Nanobody design against a Suillus ricin B lectin domain

The target is a ricin B lectin domain-containing protein from the fungus Suillus, possibly just one domain of it. The site takes in loop residues V16 to D21, W27, L54, the stretch from D57 to T64, Y95, and M99 to K108, and mixes acidic with hydrophobic side chains. All structures and binding effects here are model predictions, so experiments might show something different.

Target sequence: MSGFCGRVTNVKYYDVPLTVDDGGDEWTGIYRWDEPTQTHLMAVKNNAAADTYLAWDDDMMAGTSDREYWWNLFTTQGKMAFRVPNKPGSTEGFYTLHMEADLSIILKYQVGDPTDAQLWTVLDE

Starting nanobody: QVQLQESGGGLVQAGGSLRLSCAVSGSFSSVVKMGWYRQAPGKQREFVASITSSGTINYRDSVKGRFTISRDNAKNTVYLQMNSLKPEDTAVYYCNAKVRLSPGSLSLHRYWGQGTQVTVSS

Backbone model:
Amino acid sequence: MSGFCGRVTNVKYYDVPLTVDDGGDEWTGIYRWDEPTQTHLMAVKNNAAADTYLAWDDDMMAGTSDREYWWNLFTTQGKMAFRVPNKPGSTEGFYTLHMEADLSIILKYQVGDPTDAQLWTVLDE
Amino acid sequence: QVQLQESGGGLVQAGGSLRLSCAVSGSFSSVVKMGWYRQAPGKQREFVASITSSGTINYRDSVKGRFTISRDNAKNTVYLQMNSLKPEDTAVYYCNAKVRLSPGSLSLHRYWGQGTQVTVSS
């Protein structure tokens, strides 16, 4: 398990990469193993915009923060999901970064493995 | 540019009702949250109600049960039905919207309307 650098695209809606208005579409994923919780964590930083990290708000909307947010990281076949546990320590259900058909980005409650709309890949080109 | 236009304010007697509307127009990708704030003379602006695109609703405690927020996502319009109005509800009511300007963008922008006066006479 390691970090990444590149553009981040949704597996289902892959034409529009994840971006910020002032910083563009290139990101760095910073990997961490959290020993106390035995979980894979990732912070996702915008490469151009200062102090800009992938995060979420109280309304379960995807957004940015000026501080790292450490997502619960799920991986499968080179794809990633960025998750928030339903409760601290939960392994059952997660609010998961999800792209809708209208290309908006939300946190969606998911039990079980992430769907294609909740999986993300990195393009290095 | 994004613009918010409120309507529906006016003068009403205590116990009466008013319905406020706010429409979002301009160039944007989506409106993720809409809400109402109010400001009485000499006081700070205060939260009244909000509704997200997913349907999550919040109210200020003093208006719960009297005010109802709703939205029409197709029109990007939010409504505030205000019943059982009291003189302490007198204020300028401002619409607020949290907006994404571009598809795939994580950036959220807040816009304010010009305000609409609500006056409740005793």

Numbering is sequential along each chain rather than by an antibody scheme. Every replacement is in the binder and is compared with the parent, the best design so far.

Trial 1. S53→G + G104→Q. In CDR2, S53 has no stable contact, while G104 in CDR3 forms a backbone hydrogen bond with target T19. Introduce the pair and what you get is a predicted decline in binding, so the parent stays. No reliable pose emerges. Glutamine may crowd a close backbone approach, but its effect cannot be separated from that of G53.

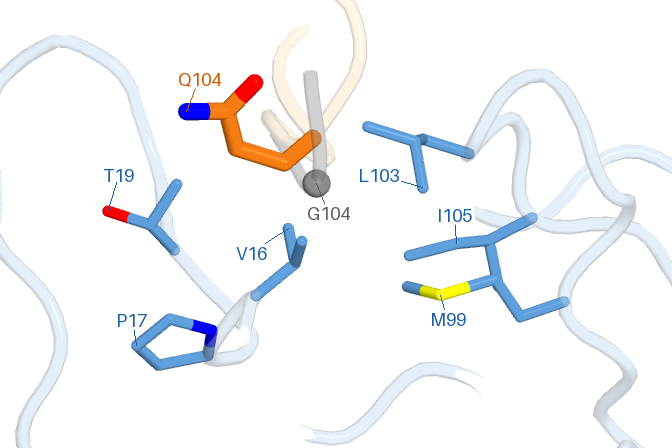
G104→Q near target V16, T19 and L103, with the old side chain gray, the new one orange and target residues blue. The close-ups each come from a single predicted structure, whose polar contacts are dashed; only those that persist from model to model count as bonds in the text.

Trial 2. L106→N. This CDR3 leucine lies against target L18, W27, L54, A62, G63, T64 and I105, and its backbone pairs with T19. The variant's modelled grip loosens sharply, and it is dropped. Its pose is uncertain. Asparagine is close to leucine in size, but a polar amide probably pays heavily for burial in this largely hydrophobic pocket.

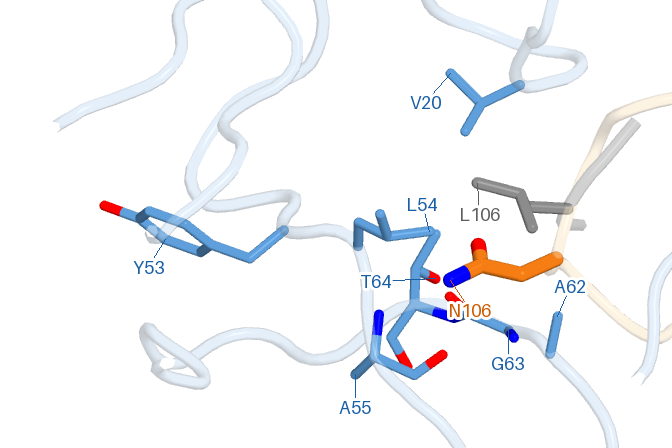
L106→N laid onto the parent's pose, among target V20, L54, A62 and T64.

Trial 3. S105→H. The CDR3 serine hydrogen-bonds to target D21. As a result of the replacement, predicted affinity decreases greatly, and the parent is unchanged. The binder cannot be placed with confidence. Histidine can also donate a hydrogen bond, but its ring may be too large to do so from here.

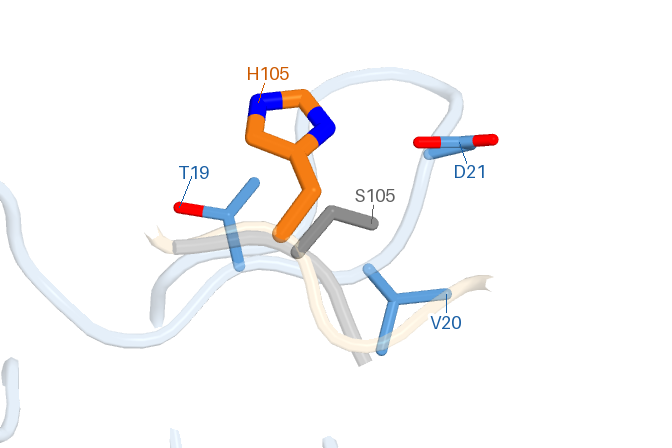
S105→H beside target T19, V20 and D21.

Trial 4. S105→N + H109→I. Both CDR3 residues hydrogen-bond to target D21. The way I see it, the pair is a large loss for computed binding, and it is set aside. There is no trustworthy pose to inspect. Isoleucine has no side-chain donor and asparagine changes the donor's reach, so either could leave D21 poorly satisfied.

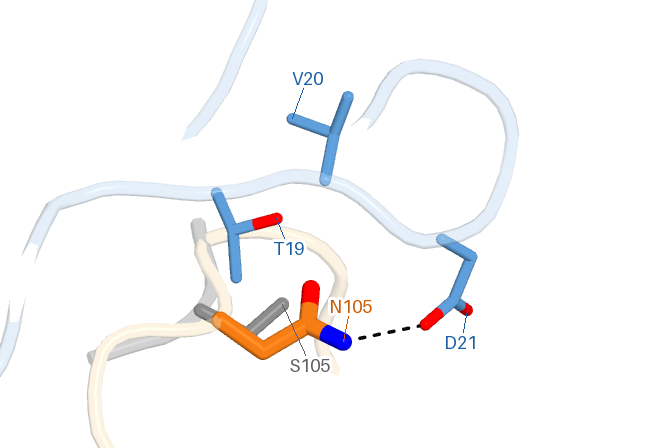
S105→N with target T19, V20 and D21.

Trial 5. K33→R + L106→I. K33 in CDR1 forms a salt bridge with target D59, and L106 fills the hydrophobic pocket. Introduce these and predicted binding declines, leaving the parent in place. R33 keeps the bridge, and I106 stays in the pocket, trading target G63 for V20. Binder R100 loses its hydrogen bonds to the backbone of target A62 and I105. Isoleucine's earlier branch may seat the loop differently, though arginine could also be responsible.

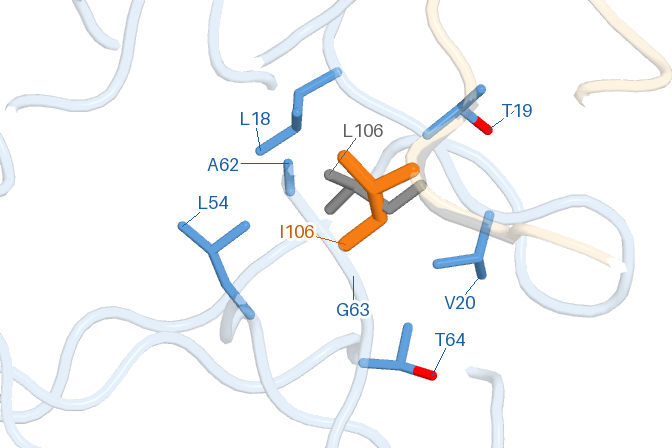
L106→I among target L18, V20, L54 and A62.

Trial 6. S105→Y. The serine's partner is again target D21. The variant's predicted grip loosens severely, so serine stays. No dependable pose is found. Tyrosine retains a hydroxyl but holds it much farther from the backbone, which suggests, as histidine does, that reach and size matter here.

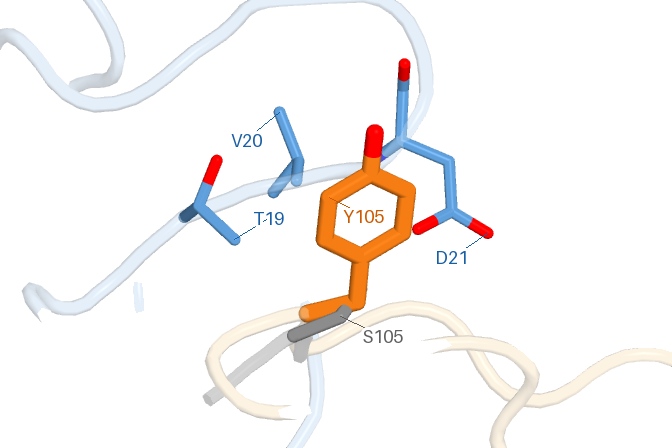
S105→Y laid onto the parent's pose, near target T19, V20 and D21.

Trial 7. S53→T + R100→K. S53 has no lasting contact, and R100 in CDR3 hydrogen-bonds to the backbone of target A62 and I105. As a result, computed affinity decreases, and neither replacement is kept. T53 rests on target D102, while K100 bonds to the backbone of target L103 instead. Lysine preserves the charge but may not span backbone carbonyls as arginine's broad guanidinium does. The threonine's share is unknown.

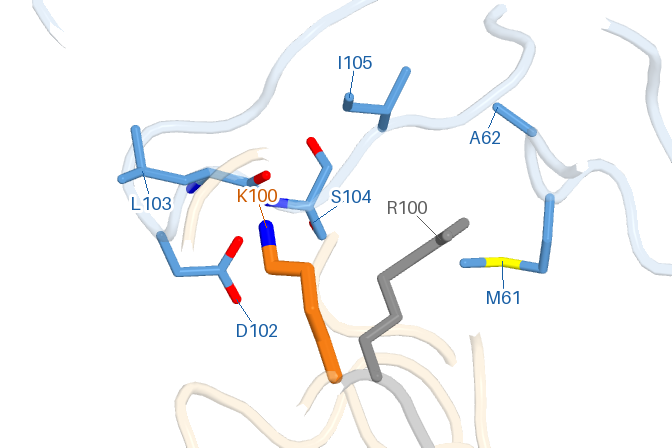
R100→K near target A62, L103 and I105.

Trial 8. K33→S. The lysine lies along target D59 and forms a salt bridge with it. I read this as a gain for predicted binding, and the variant becomes the parent. S33 hydrogen-bonds to D59 and touches target M61. In the framework, Y37 gains a hydrogen bond to target D58, and F47 settles against D58 and D59, although binder L106 loses target T64. The shorter side chain probably lets the acidic loop draw closer to the nanobody's body, outweighing the lost bridge.

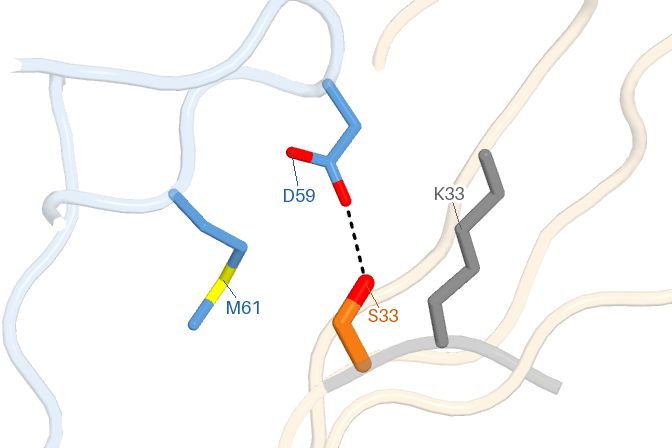
K33→S beside target D59 and M61.

Trial 9. S54→A. In the new parent, this CDR2 serine hydrogen-bonds to target E100. Introduce alanine and what you get is no real shift in modelled binding, so the parent stays. A54 still rests against E100. The hydrogen bond seems to be worth little, perhaps because water can satisfy the glutamate equally well.

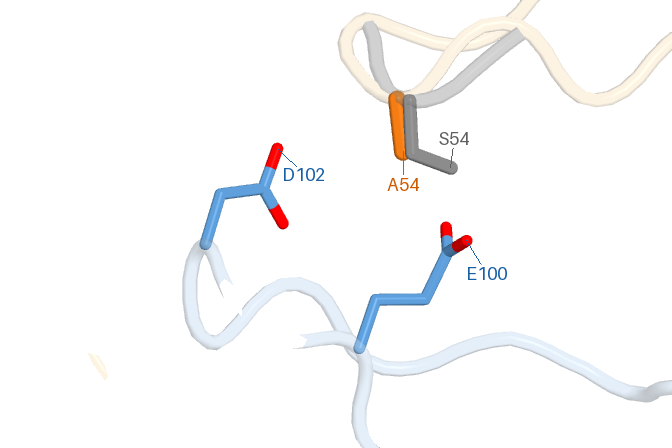
S54→A near target E100 and D102.

Trial 10. S53→Q. S53 now hydrogen-bonds to target D102. The variant's computed grip loosens, and it is discarded. Q53 only grazes D102, and binder S33 loses its hydrogen bond to target D59. The longer side chain may overshoot the aspartate and disturb the neighbouring CDR1 contact.

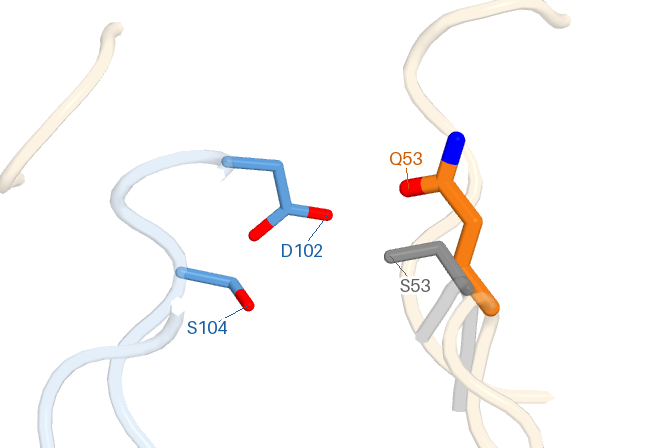
S53→Q near target D102 and S104.

Trial 11. T52→K + P103→I. T52 in CDR2 just brushes target M61, E100 and I106, and P103 in CDR3 rests on target L103. As a result of the pair, predicted affinity increases, and both are carried forward. K52 hydrogen-bonds to the backbone of target D59 and lies against M61. I103 keeps target L103 and adds V16. Lysine's reach plausibly suits the acidic loop and isoleucine offers more nonpolar surface, but neither is tested alone.

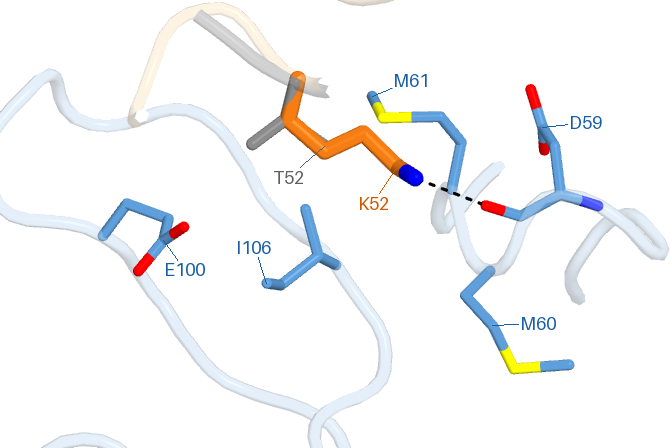
T52→K with target D59, M61, E100 and I106.

Trial 12. S50→P + G104→T. S50 in CDR2 hydrogen-bonds to the backbone of target D59, and the G104 backbone bonds to target T19. To my eye this is a heavy loss for modelled binding, and the parent stands. P50 has no stable contact, and T104 lies against target V16 and L103 without the T19 bonds. Binder S33 loses target D59 and M61, and F47 loses D58. Proline cannot donate a hydrogen bond and threonine restricts the backbone, so both parts of the interface may suffer.

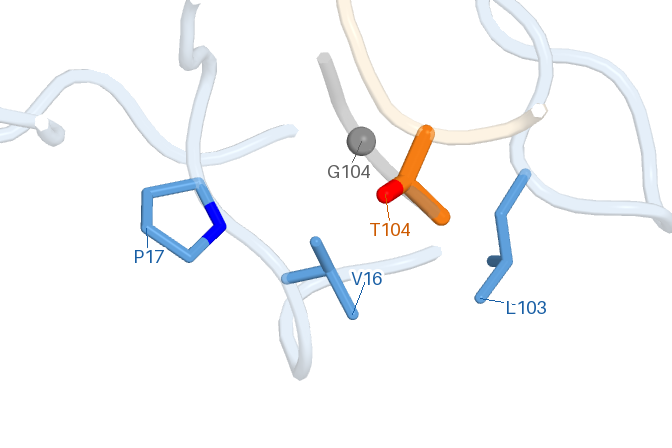
G104→T near target V16, P17 and L103.

Trial 13. K52→L + L106→T. K52 touches target M61 and the D59 backbone, while L106 occupies the pocket. Introduce these and what you get is a steep predicted decline, so both are dropped. The pose shifts. L52 keeps only M61, and T106 leaves the pocket for target V16 and L103, hydrogen-bonding to T19. Threonine is probably too small and polar to anchor the loop, though losing lysine's amine may contribute.

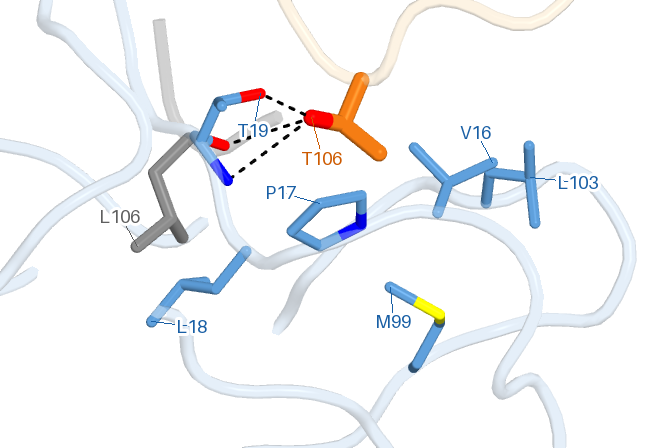
L106→T with the old binder laid onto the new pose, near target V16, T19 and L103.

Trial 14. S102→G. This CDR3 serine makes only glancing contact with target D21. The variant's predicted grip loosens, and the parent remains. G102 has no stable contact, while binder V32 gains target S104 and binder L106 regains target T64. The contacts do not explain the decline. Glycine may make the loop more flexible and costlier to order.

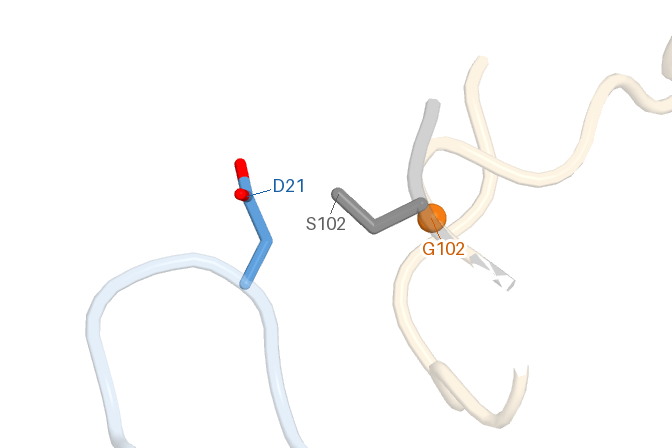
S102→G beside target D21.

Trial 15. S33→E + S105→G. S33 hydrogen-bonds to target D59 and touches M61, and S105 hydrogen-bonds to target D21. As a result, computed affinity decreases sharply, and the variant is rejected. Its pose cannot be trusted. Glutamate would face a like charge at D59 and glycine removes the hydroxyl serving D21, so either might be enough.

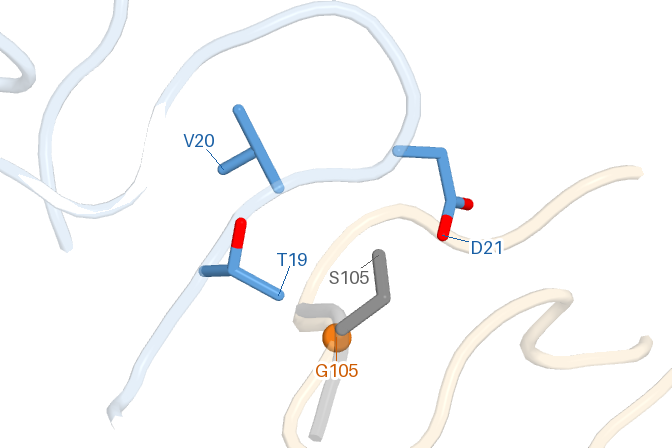
S105→G near target T19, V20 and D21.

Trial 16. N58→Y + I103→P. N58 in CDR2 touches target M60, and I103, which reverts to the starting proline, touches target V16 and L103. The way I see it, this is a gain for predicted binding, and it becomes the parent. Y58 keeps M60 and hydrogen-bonds to the backbone of target L107, and binder K52 gains a salt bridge with target D59. P103 gives up V16, so that contact appears dispensable. Tyrosine's ring suits methionine and its hydroxyl reaches far, but proline's stiffening of CDR3 may also help.

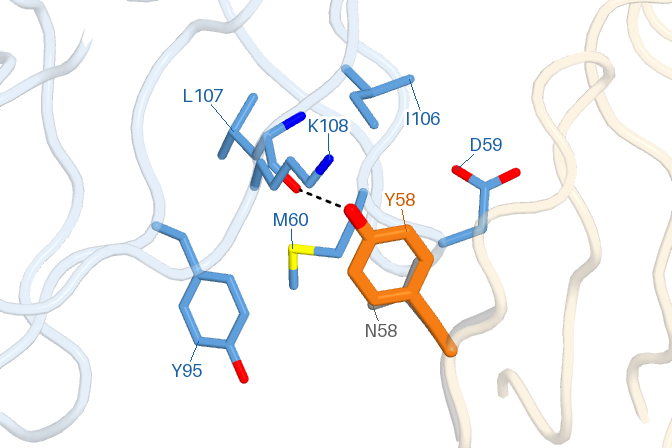
N58→Y among target M60, Y95, I106 and L107.

Trial 17. K52→T + S107→V. K52 bonds to the side chain and backbone of target D59 and lies against target M61 and I106. S107 in CDR3 hydrogen-bonds to the backbone of target D21. Introduce the pair and modelled binding declines steeply, so the parent is retained. T52 has no stable contact, and binder S33 and S50 lose their bonds to D59. V107 enters the pocket around target L18, W27 and L54 and pairs with the T19 backbone, a role that belongs to binder L106 in the parent. A second hydrophobic residue may pull the loop out of register, though the lost lysine could matter too.

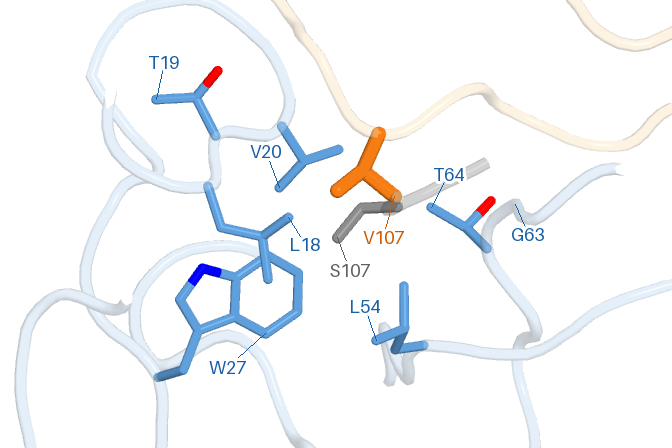
S107→V with the old binder laid onto the new pose, among target L18, T19, W27 and L54.

The best design comes from trial 16 and carries K33→S + T52→K + N58→Y. It is predicted to bind far better than the start, with a confidently modelled interface.

Final nanobody: QVQLQESGGGLVQAGGSLRLSCAVSGSFSSVVSMGWYRQAPGKQREFVASIKSSGTIYYRDSVKGRFTISRDNAKNTVYLQMNSLKPEDTAVYYCNAKVRLSPGSLSLHRYWGQGTQVTVSS

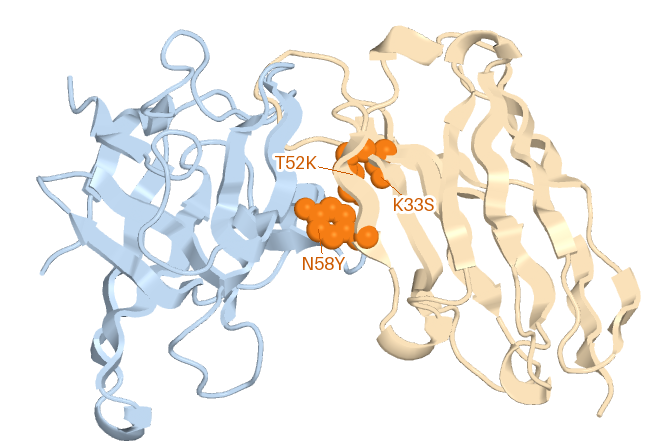
The final complex, with the target pale blue, the binder pale orange and side chains that differ from the start as orange spheres.

For this target, the predictions favor a CDR3 anchored by leucine at binder position 106, in the pocket around target L18, W27, L54 and I105. Around it they favor G104 against the target's T19 backbone, serines at 105 and 107 facing target D21, S102 rather than glycine, and arginine at 100 for the target backbone.

At the target's acidic D57 to D59 stretch, they favor a short hydroxyl at binder position 33, with Y37, F47 and S50 close by and positive charge from K52, K98 and R110. Tyrosine at 58 suits target M60 and the L107 backbone. Support for positions 52, 58, 100, 104 and 107 comes only from paired replacements. Binder position 54 tolerates alanine, and 103 accepts proline or isoleucine.

The predictions argue against polar residues at binder position 106, rings at 105 and glutamine at 53. Less certainly, they also disfavor an acid at 33, proline at 50, anything larger than glycine at 104, and a hydrophobic residue at 107 that could compete for the leucine's pocket.